# Exploring a minibinder for a deazaflavin-dependent oxidoreductase

The target is a nitroreductase family deazaflavin-dependent oxidoreductase from Nocardia uniformis: MNGRIGGHLPGWPSARILLLDHIGAKSGIHRTSPLMYHDEGEFVAVVASKGGQPTHPAWFHNLKANPDTTIQIDSAVQRVRARVATDAERDSLWQRCVAFYPGYEFFQRITRGRKIPIVILEPRE

The starting binder has 66 residues: DKEFEKLMKKYYKEGLKIYKKTKDYSEKGKNLLKFAKFVGKELSKKFSKNKVIFFLQLLLDIEDFD

A model of the two together, with the target as the first chain:
């Protein structure tokens, strides 16, 4: 039971959820957030949509400040390094993310100028 | 759809309460995910996949400073 916190959601069986560890950029407090992720094979991508709100989510800023962290998918814990996708990478990833979840396009429209970033989580030592 | 909106408001409030009442910062997200799994199961009994997906995404975006 305890080892299966991430993974699939009832009612959204195609969604993949990870638990992201991140450190508060100012506070230093360790936090854990559930995020939908997109499996790109060599890395996973997480979208900083924040429901279309005009500011980035806290975890985005925290990962920029402290990019070496861990994620948990099902029972597996994996060491990752976060980086913000370049414009070219984002354009390609965005198309695939929207194909999976069209709601991202709605969120992008209502941010009033915030280009929703995509964060790449790469395996690390 | 007034029934879905009523349930969304109820569950979102409950999700906020769970998040606020969980004292350990490393457990807040875990408890929220556990609640989201419960909500997904309940809403799927009555509502379409697209409605459930939309709400679960909103619920999972709850965090400390919004």
């Amino acid at each position: 039971m305890n080892g299966r916190i991430g993974g699939h959601l009832p009612g959204w069986p195609s969604a993949r959820i990870l638990l992201l560890d991140h450190i508060g950029a100012k506070s230093g407090i360790h936090r854990t957030s559930p995020l939908m992720y997109h499996d790109e094979g060599e890395f996973v991508a997480v979208v900083a949509s924040k429901g279309g709100q005009p500011t980035h989510p806290a975890w985005f800023h925290n990962l920029k400040a402290n990019p070496d962290t861990t994620i948990q998918i099902d029972s597996a814990v994996q060491r990752v390094r976060a980086r913000v996708a370049t414009d070219a990478e984002r354009d390609s990833l965005w198309q695939r993310c929207v194909a999976f979840y069209p709601g991202y396009e709605f969120f992008q429209r209502i941010t009033r100028g915030r280009k929703i970033p995509i964060v790449i989580l790469e395996p690390r030592e | 759809d007034k029934e879905f909106e009523k349930l969304m408001k109820k569950y979102y409030k409950e999700g906020l309460k769970i998040y606020k009442k969980t004292k350990d910062y490393s457990e807040k997200g875990k408890n929220l995910l556990k609640f989201a799994k419960f909500v997904g199961k309940e809403l799927s009994k009555k509502f379409s996949k697209n409605k459930v997906i939309f709400f679960l995404q909103l619920l999972l975006d709850i965090e400390d400073f919004d």

Initially, the binder's second helix lies against target L19 and I29 to P34, while its third reaches target W12, K50 and Y101. All structures and changes in binding described here are computed, not measured. Substitutions always refer to the binder.

## Mutant 1

What do K30->A, A36->F, K49->D and I53->S do to the starting design?

Prediction: Computed binding goes down. Binder F36 gains packing on target P34, but A30 only grazes target L19, and the small, polar S53 loses target Y101. Lost nonpolar contact may outweigh the gain.

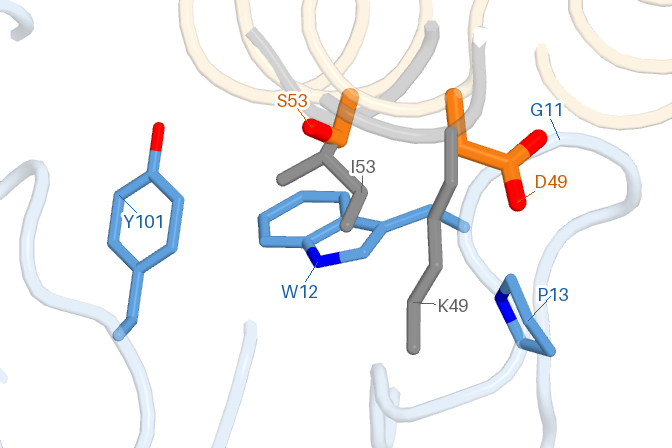
I53->S and K49->D near target W12 and Y101, with old side chains gray, new ones orange and target residues blue. The close-ups each come from a single predicted structure, whose polar contacts are dashed; some don't hold up in repeat predictions, and the text doesn't count them.

## Mutant 2

How does the starting design respond to Y25->L and K30->L?

Prediction: It ranks far worse. Binder L25 keeps target I29 but loses R31, perhaps missing the ring's broad face. Binder L30 adds target R4, but the pose shifts, blurring the cause.

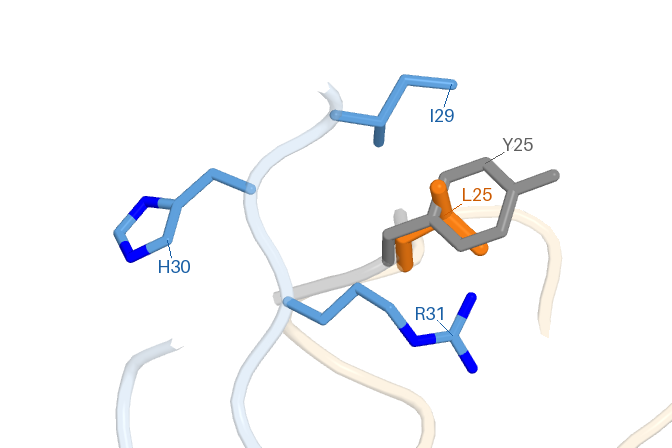
Y25->L beside target I29, H30 and R31.

## Mutant 3

What follows from L60->I and E63->A in the third helix?

Prediction: The modelled interaction gets stronger. In a shifted pose, binder I60 extends from target P34 to I17, L35 and M36, and binder I53 gains target M36 and F100. This greasy packing may outweigh losing binder E63's salt bridge to target K50. This mutant becomes the running best.

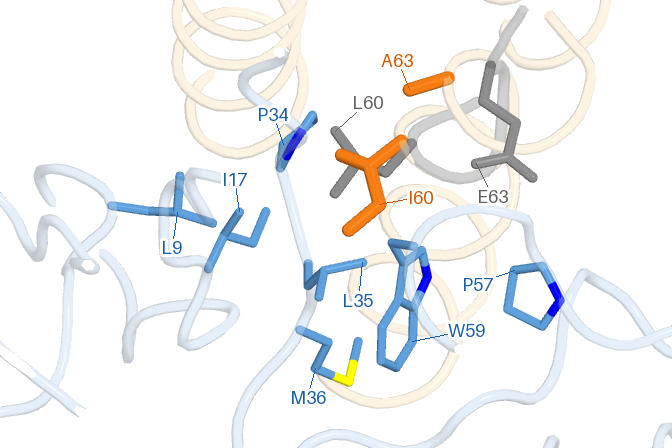
L60->I and E63->A with target I17, P34, L35, M36 and P57.

## Mutant 4

Next come E14->L, T22->S, S26->T and Q57->H. How do they fare?

Prediction: Computed binding goes up. Binder H57 keeps target M36 and Y101, adds F107 and hydrogen-bonds to Y104. A polar ring suits these aromatic neighbors and is the likeliest contributor, since the other three positions have little or no target contact. All four carry forward.

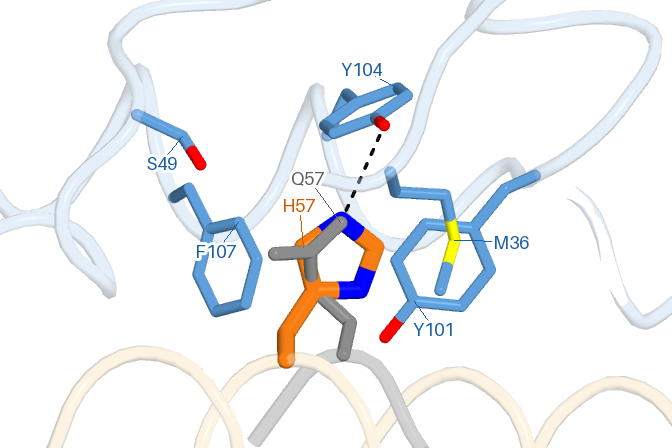
Q57->H among target M36, Y101, Y104 and F107.

## Mutant 5

What happens with E27->Q and F65->E?

Prediction: The pair is predicted to stabilize the complex. Binder position 65, in the tail, trades packing on target K50 for a salt bridge with R31, a plausible gain; position 27 has no lasting contact. Both join the running best.

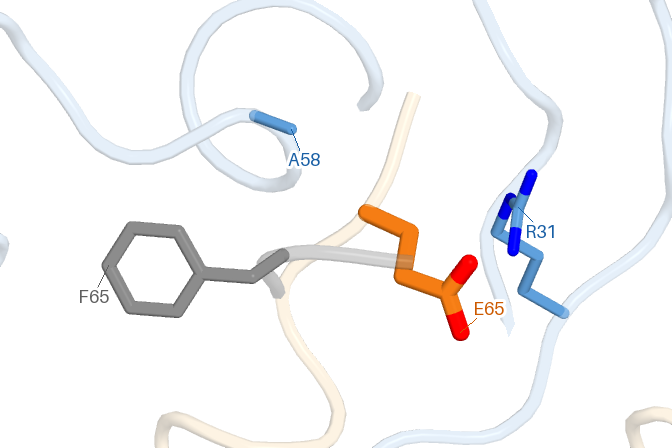
F65->E near target R31 and A58, with the old binder laid onto the new pose.

## Mutant 6

What is the effect of A36->E and I53->W?

Prediction: The mutant ranks worse. Binder W53 keeps isoleucine's partners and adds target R16 and I17, while binder E36 meets target P34. Extra contact does not explain the decline; bulk or a charge against proline might.

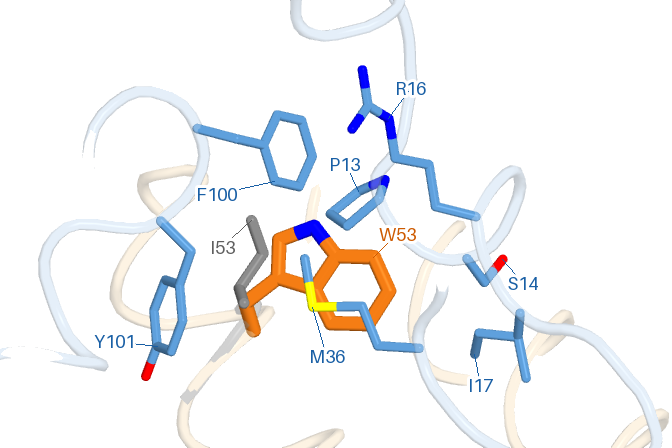
I53->W with target P13, R16, I17, M36, F100 and Y101.

## Mutant 7

How do F54->V and L56->Y affect the third helix's contacts?

Prediction: Computed binding falls sharply. Binder V54 loses the packing on target F107 and the backbone hydrogen bond to Y101. The larger binder Y56 leaves target P13 for L9, P10 and W12 as the pose shifts. Either could be responsible.

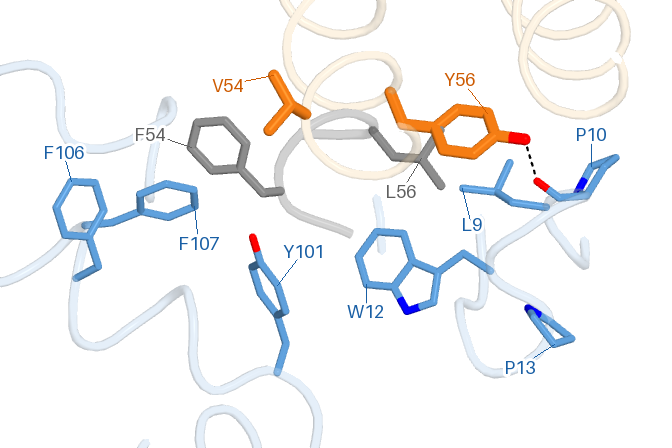
F54->V and L56->Y with target L9, W12, P13, Y101 and F107.

## Mutant 8

Where do K6->R, L16->K, K21->E and I60->L leave the design?

Prediction: It ranks about the same, so the running best stays. The first three sit in the first helix, without steady target contact. Binder L60 retains target P34 and L35 and adds I17, suggesting that either isomer fits.

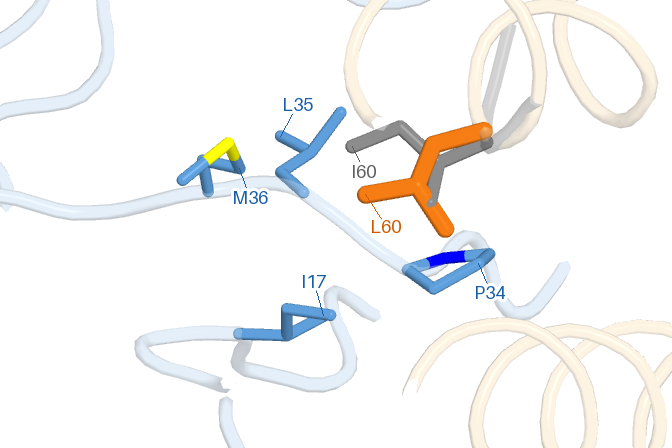
I60->L against target I17, P34, L35 and M36.

## Mutant 9

What comes of pairing L56->Y with I60->F?

Prediction: The modelled interaction gets much weaker. Binder F60 gains target L9 and I17 but loses L35. Binder Y56 again moves to target L9, P10 and W12 in a shifted pose. The repeat with mutant 7 suggests that tyrosine fits poorly here.

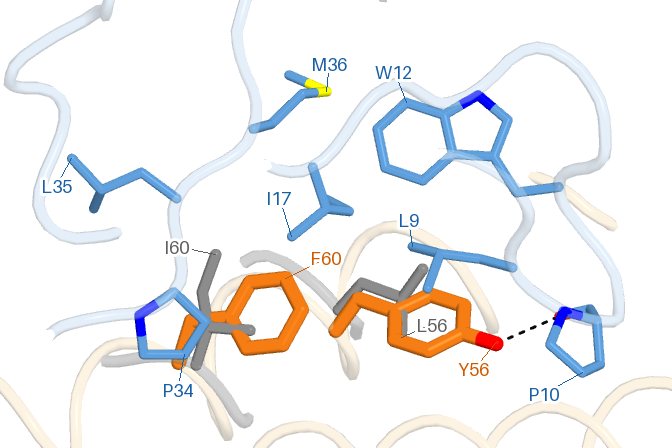
L56->Y and I60->F with target L9, P10, W12, I17, P34 and L35.

## Mutant 10

What do L14->E and K49->E change?

Prediction: Computed binding holds about level, and neither is kept. Binder E49 gives up target F100 for a salt bridge with R4 and a hydrogen bond to H8, apparently an even trade. Binder position 14 still has no stable contact.

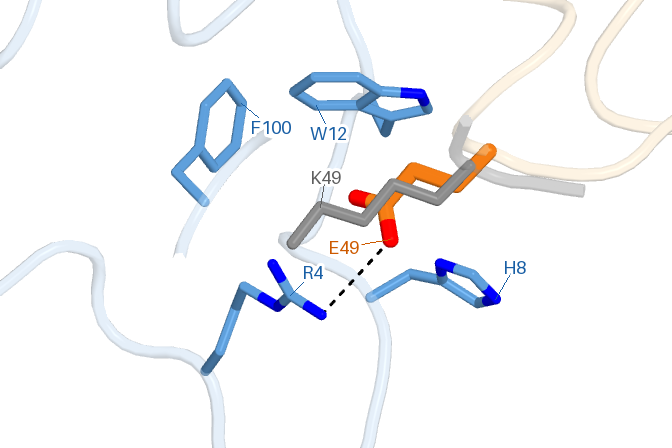
K49->E with target R4, H8, W12 and F100.

## Mutant 11

How does the combination G29->A, L58->F, D61->E and E65->F rank?

Prediction: Far worse. Binder A29 packs on target T32 and P34, F58 brushes target G51, and E61 hydrogen-bonds to target S49 and G51. However, the pose shifts, and salt bridges break between binder 65 and target R31 and between binder K37 and target D74. No single culprit emerges.

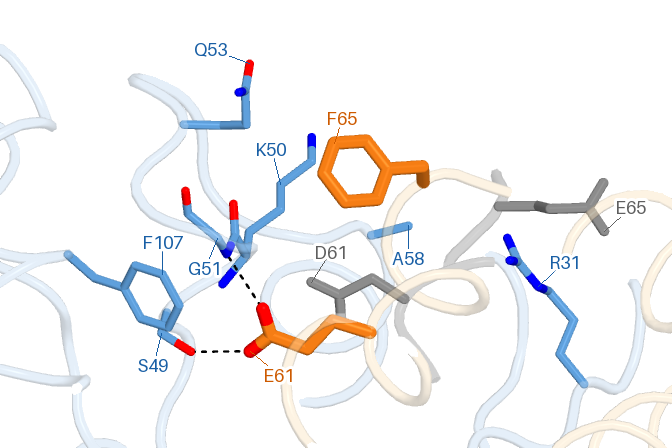
D61->E and E65->F near target R31, S49, K50, G51 and Q53.

## Mutant 12

What results from the neighboring substitutions V52->R and I53->L?

Prediction: They are predicted to destabilize the complex greatly. Binder R52 hydrogen-bonds to the backbone of target G11, but the pose shifts and binder L53 loses target P13 and M36. Isoleucine's particular shape may matter, although arginine could equally be the problem.

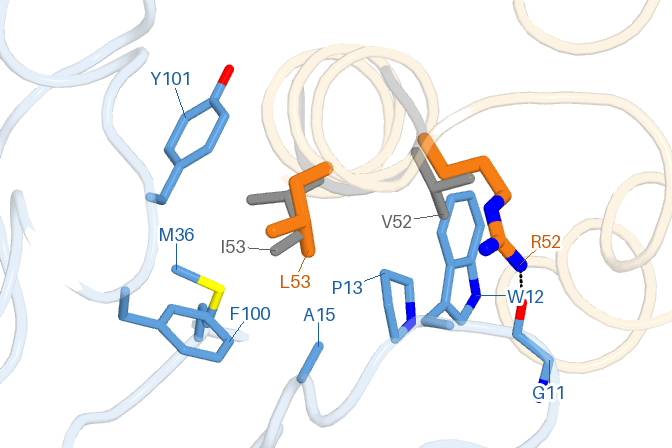
V52->R and I53->L with target G11, W12, P13, M36, F100 and Y101.

## Mutant 13

Consider Y12->F, Q27->K, G29->A and H57->Q. Which way does the design move?

Prediction: The modelled interaction gets weaker. Binder Q57 keeps only target M36, losing Y101, Y104 and F107. Binder A29 packs on target T32, while positions 12 and 27 stay out of steady contact. Together with mutant 4, this supports histidine without isolating it.

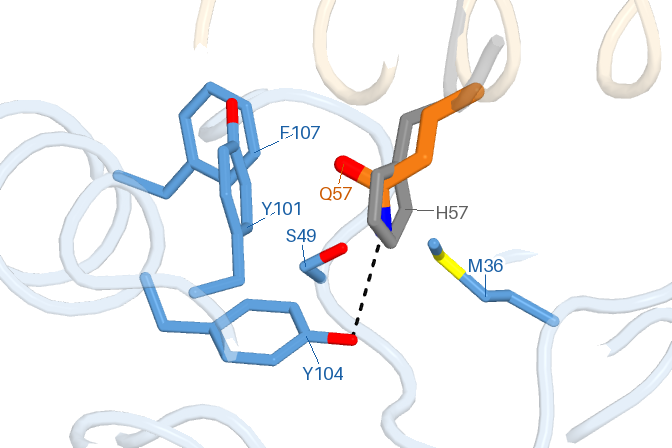
H57->Q with target M36, Y101, Y104 and F107.

## Mutant 14

What do the polar substitutions L32->Q and D66->S bring?

Prediction: Computed binding drops steeply. Uncharged binder S66 cannot keep the salt bridge to target R31. Binder Q32 still meets target P34, but an amide probably suits that nonpolar ring less well. The pose also shifts.

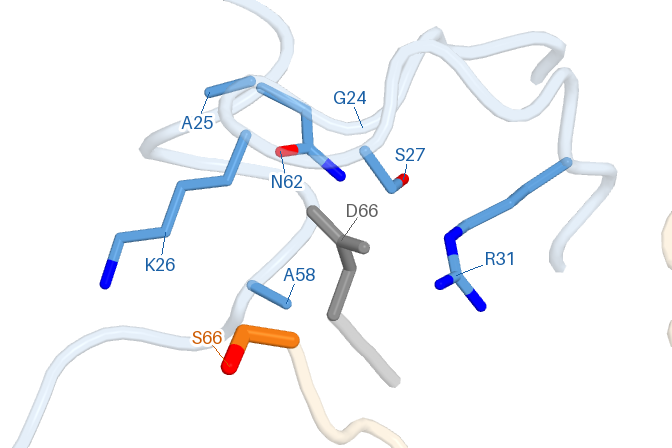
D66->S near target K26, S27 and R31.

## Mutant 15

How does the running best respond to F54->L and E65->A?

Prediction: The mutant ranks far worse. Binder L54 still touches target F107 but loses the backbone hydrogen bond to Y101, suggesting that phenylalanine helps seat the helix. Binder A65 also forfeits the salt bridge to target R31.

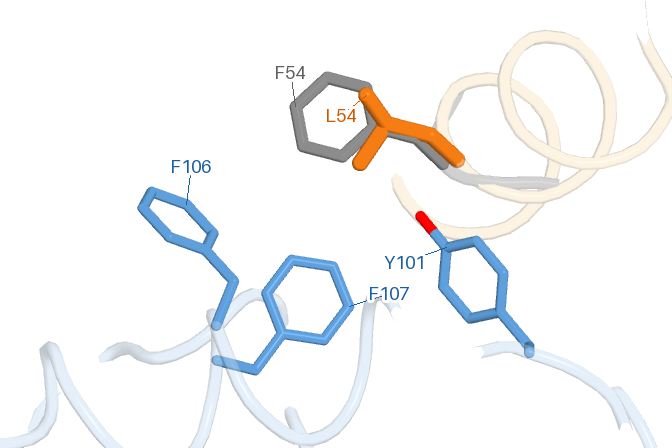
F54->L beside target Y101, F106 and F107.

## Mutant 16

What is the outcome of L33->G and E65->K?

Prediction: The modelled interaction is essentially unchanged, and the running best stands. Binder G33 sheds most of the packing on target I17, L18, L19 and P34, and binder K65 leaves target R31. New contacts with target T32 and S14 may compensate. E65 thus looks dispensable, which points toward F54->L in mutant 15.

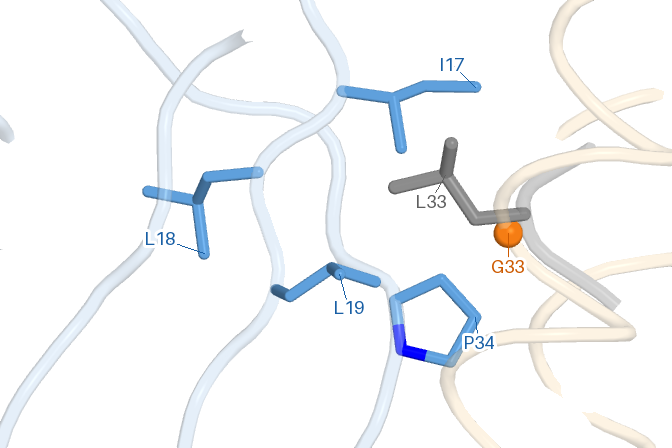
L33->G opposite target I17, L18, L19 and P34.

## Mutant 17

What happens when L32->K, L33->Q, K37->R and I60->T come together?

Prediction: The design ranks far worse, with no reliable pose from which to read contacts. Three nonpolar side chains that rested on target P34 become polar at once, plausibly undoing that patch. Whether binder R37 could keep the salt bridge to target D74 is unknown.

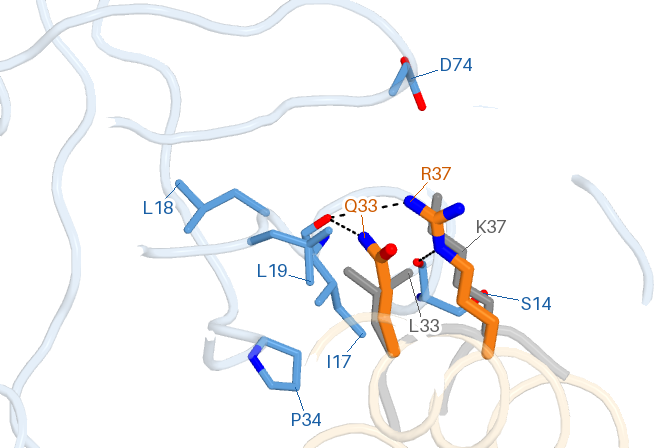
L33->Q and K37->R with target S14, I17, L19, P34 and D74.

## Mutant 18

How do F54->V and A63->V fare?

Prediction: Computed binding goes down sharply. Binder V54 loses target F107 and only skims Y101, while binder V63 leaves target S33. Every mutant replacing F54 ranks far worse, implicating its ring, though each carries another substitution.

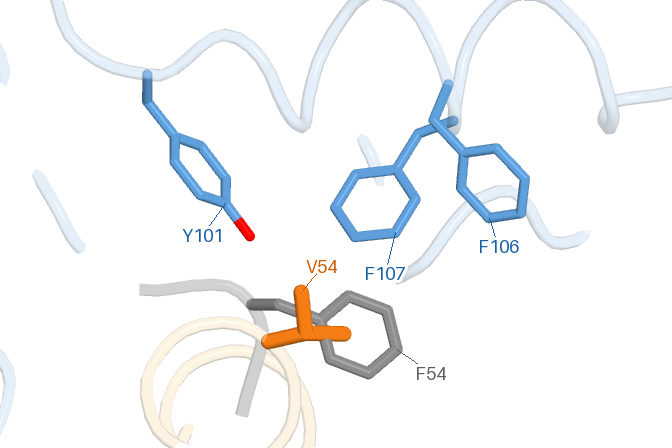
F54->V near target Y101, F106 and F107.

## What the predictions favor

Mutant 5 is the overall best, ranking far better than the start, with a confidently predicted interface: DKEFEKLMKKYYKLGLKIYKKSKDYTQKGKNLLKFAKFVGKELSKKFSKNKVIFFLHLLIDIADED

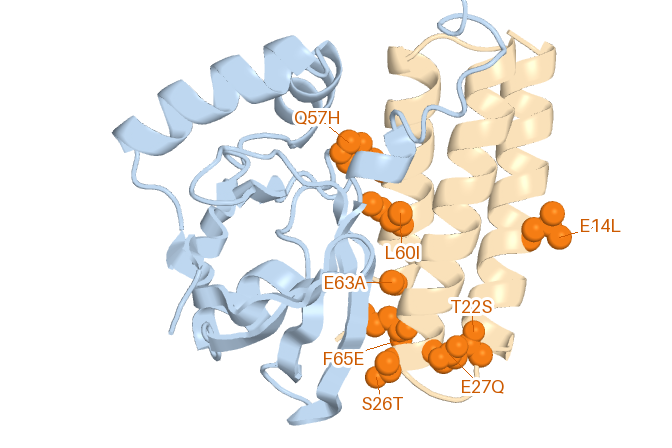
The final complex, with the target pale blue, the binder pale orange and side chains that differ from the start as orange spheres.

The predictions favor a third helix fitted to the target's aromatic and nonpolar surface. That means binder I53 against target P13, M36, F100 and Y101, an aromatic F54 against target F107, and the polar ring of H57 bonding to target Y104. Medium aliphatic side chains suit the rest: L56 on target P13, and isoleucine or leucine at binder 60 on target P34 and L35.

Around this core, they favor binder Y25 on target I29 and R31, a nonpolar L32 on target P34, and K37 paired with target D74. An acidic tail complements target K50 and R31, through binder D64 and D66 respectively. Binder positions 33, 49 and 65 appear more forgiving.

Since substitutions always come in groups, the cautions are inferences: avoid shrinking F54, reshaping I53, placing tyrosine at 56, or making several of the binder's contacts with target P34 polar together.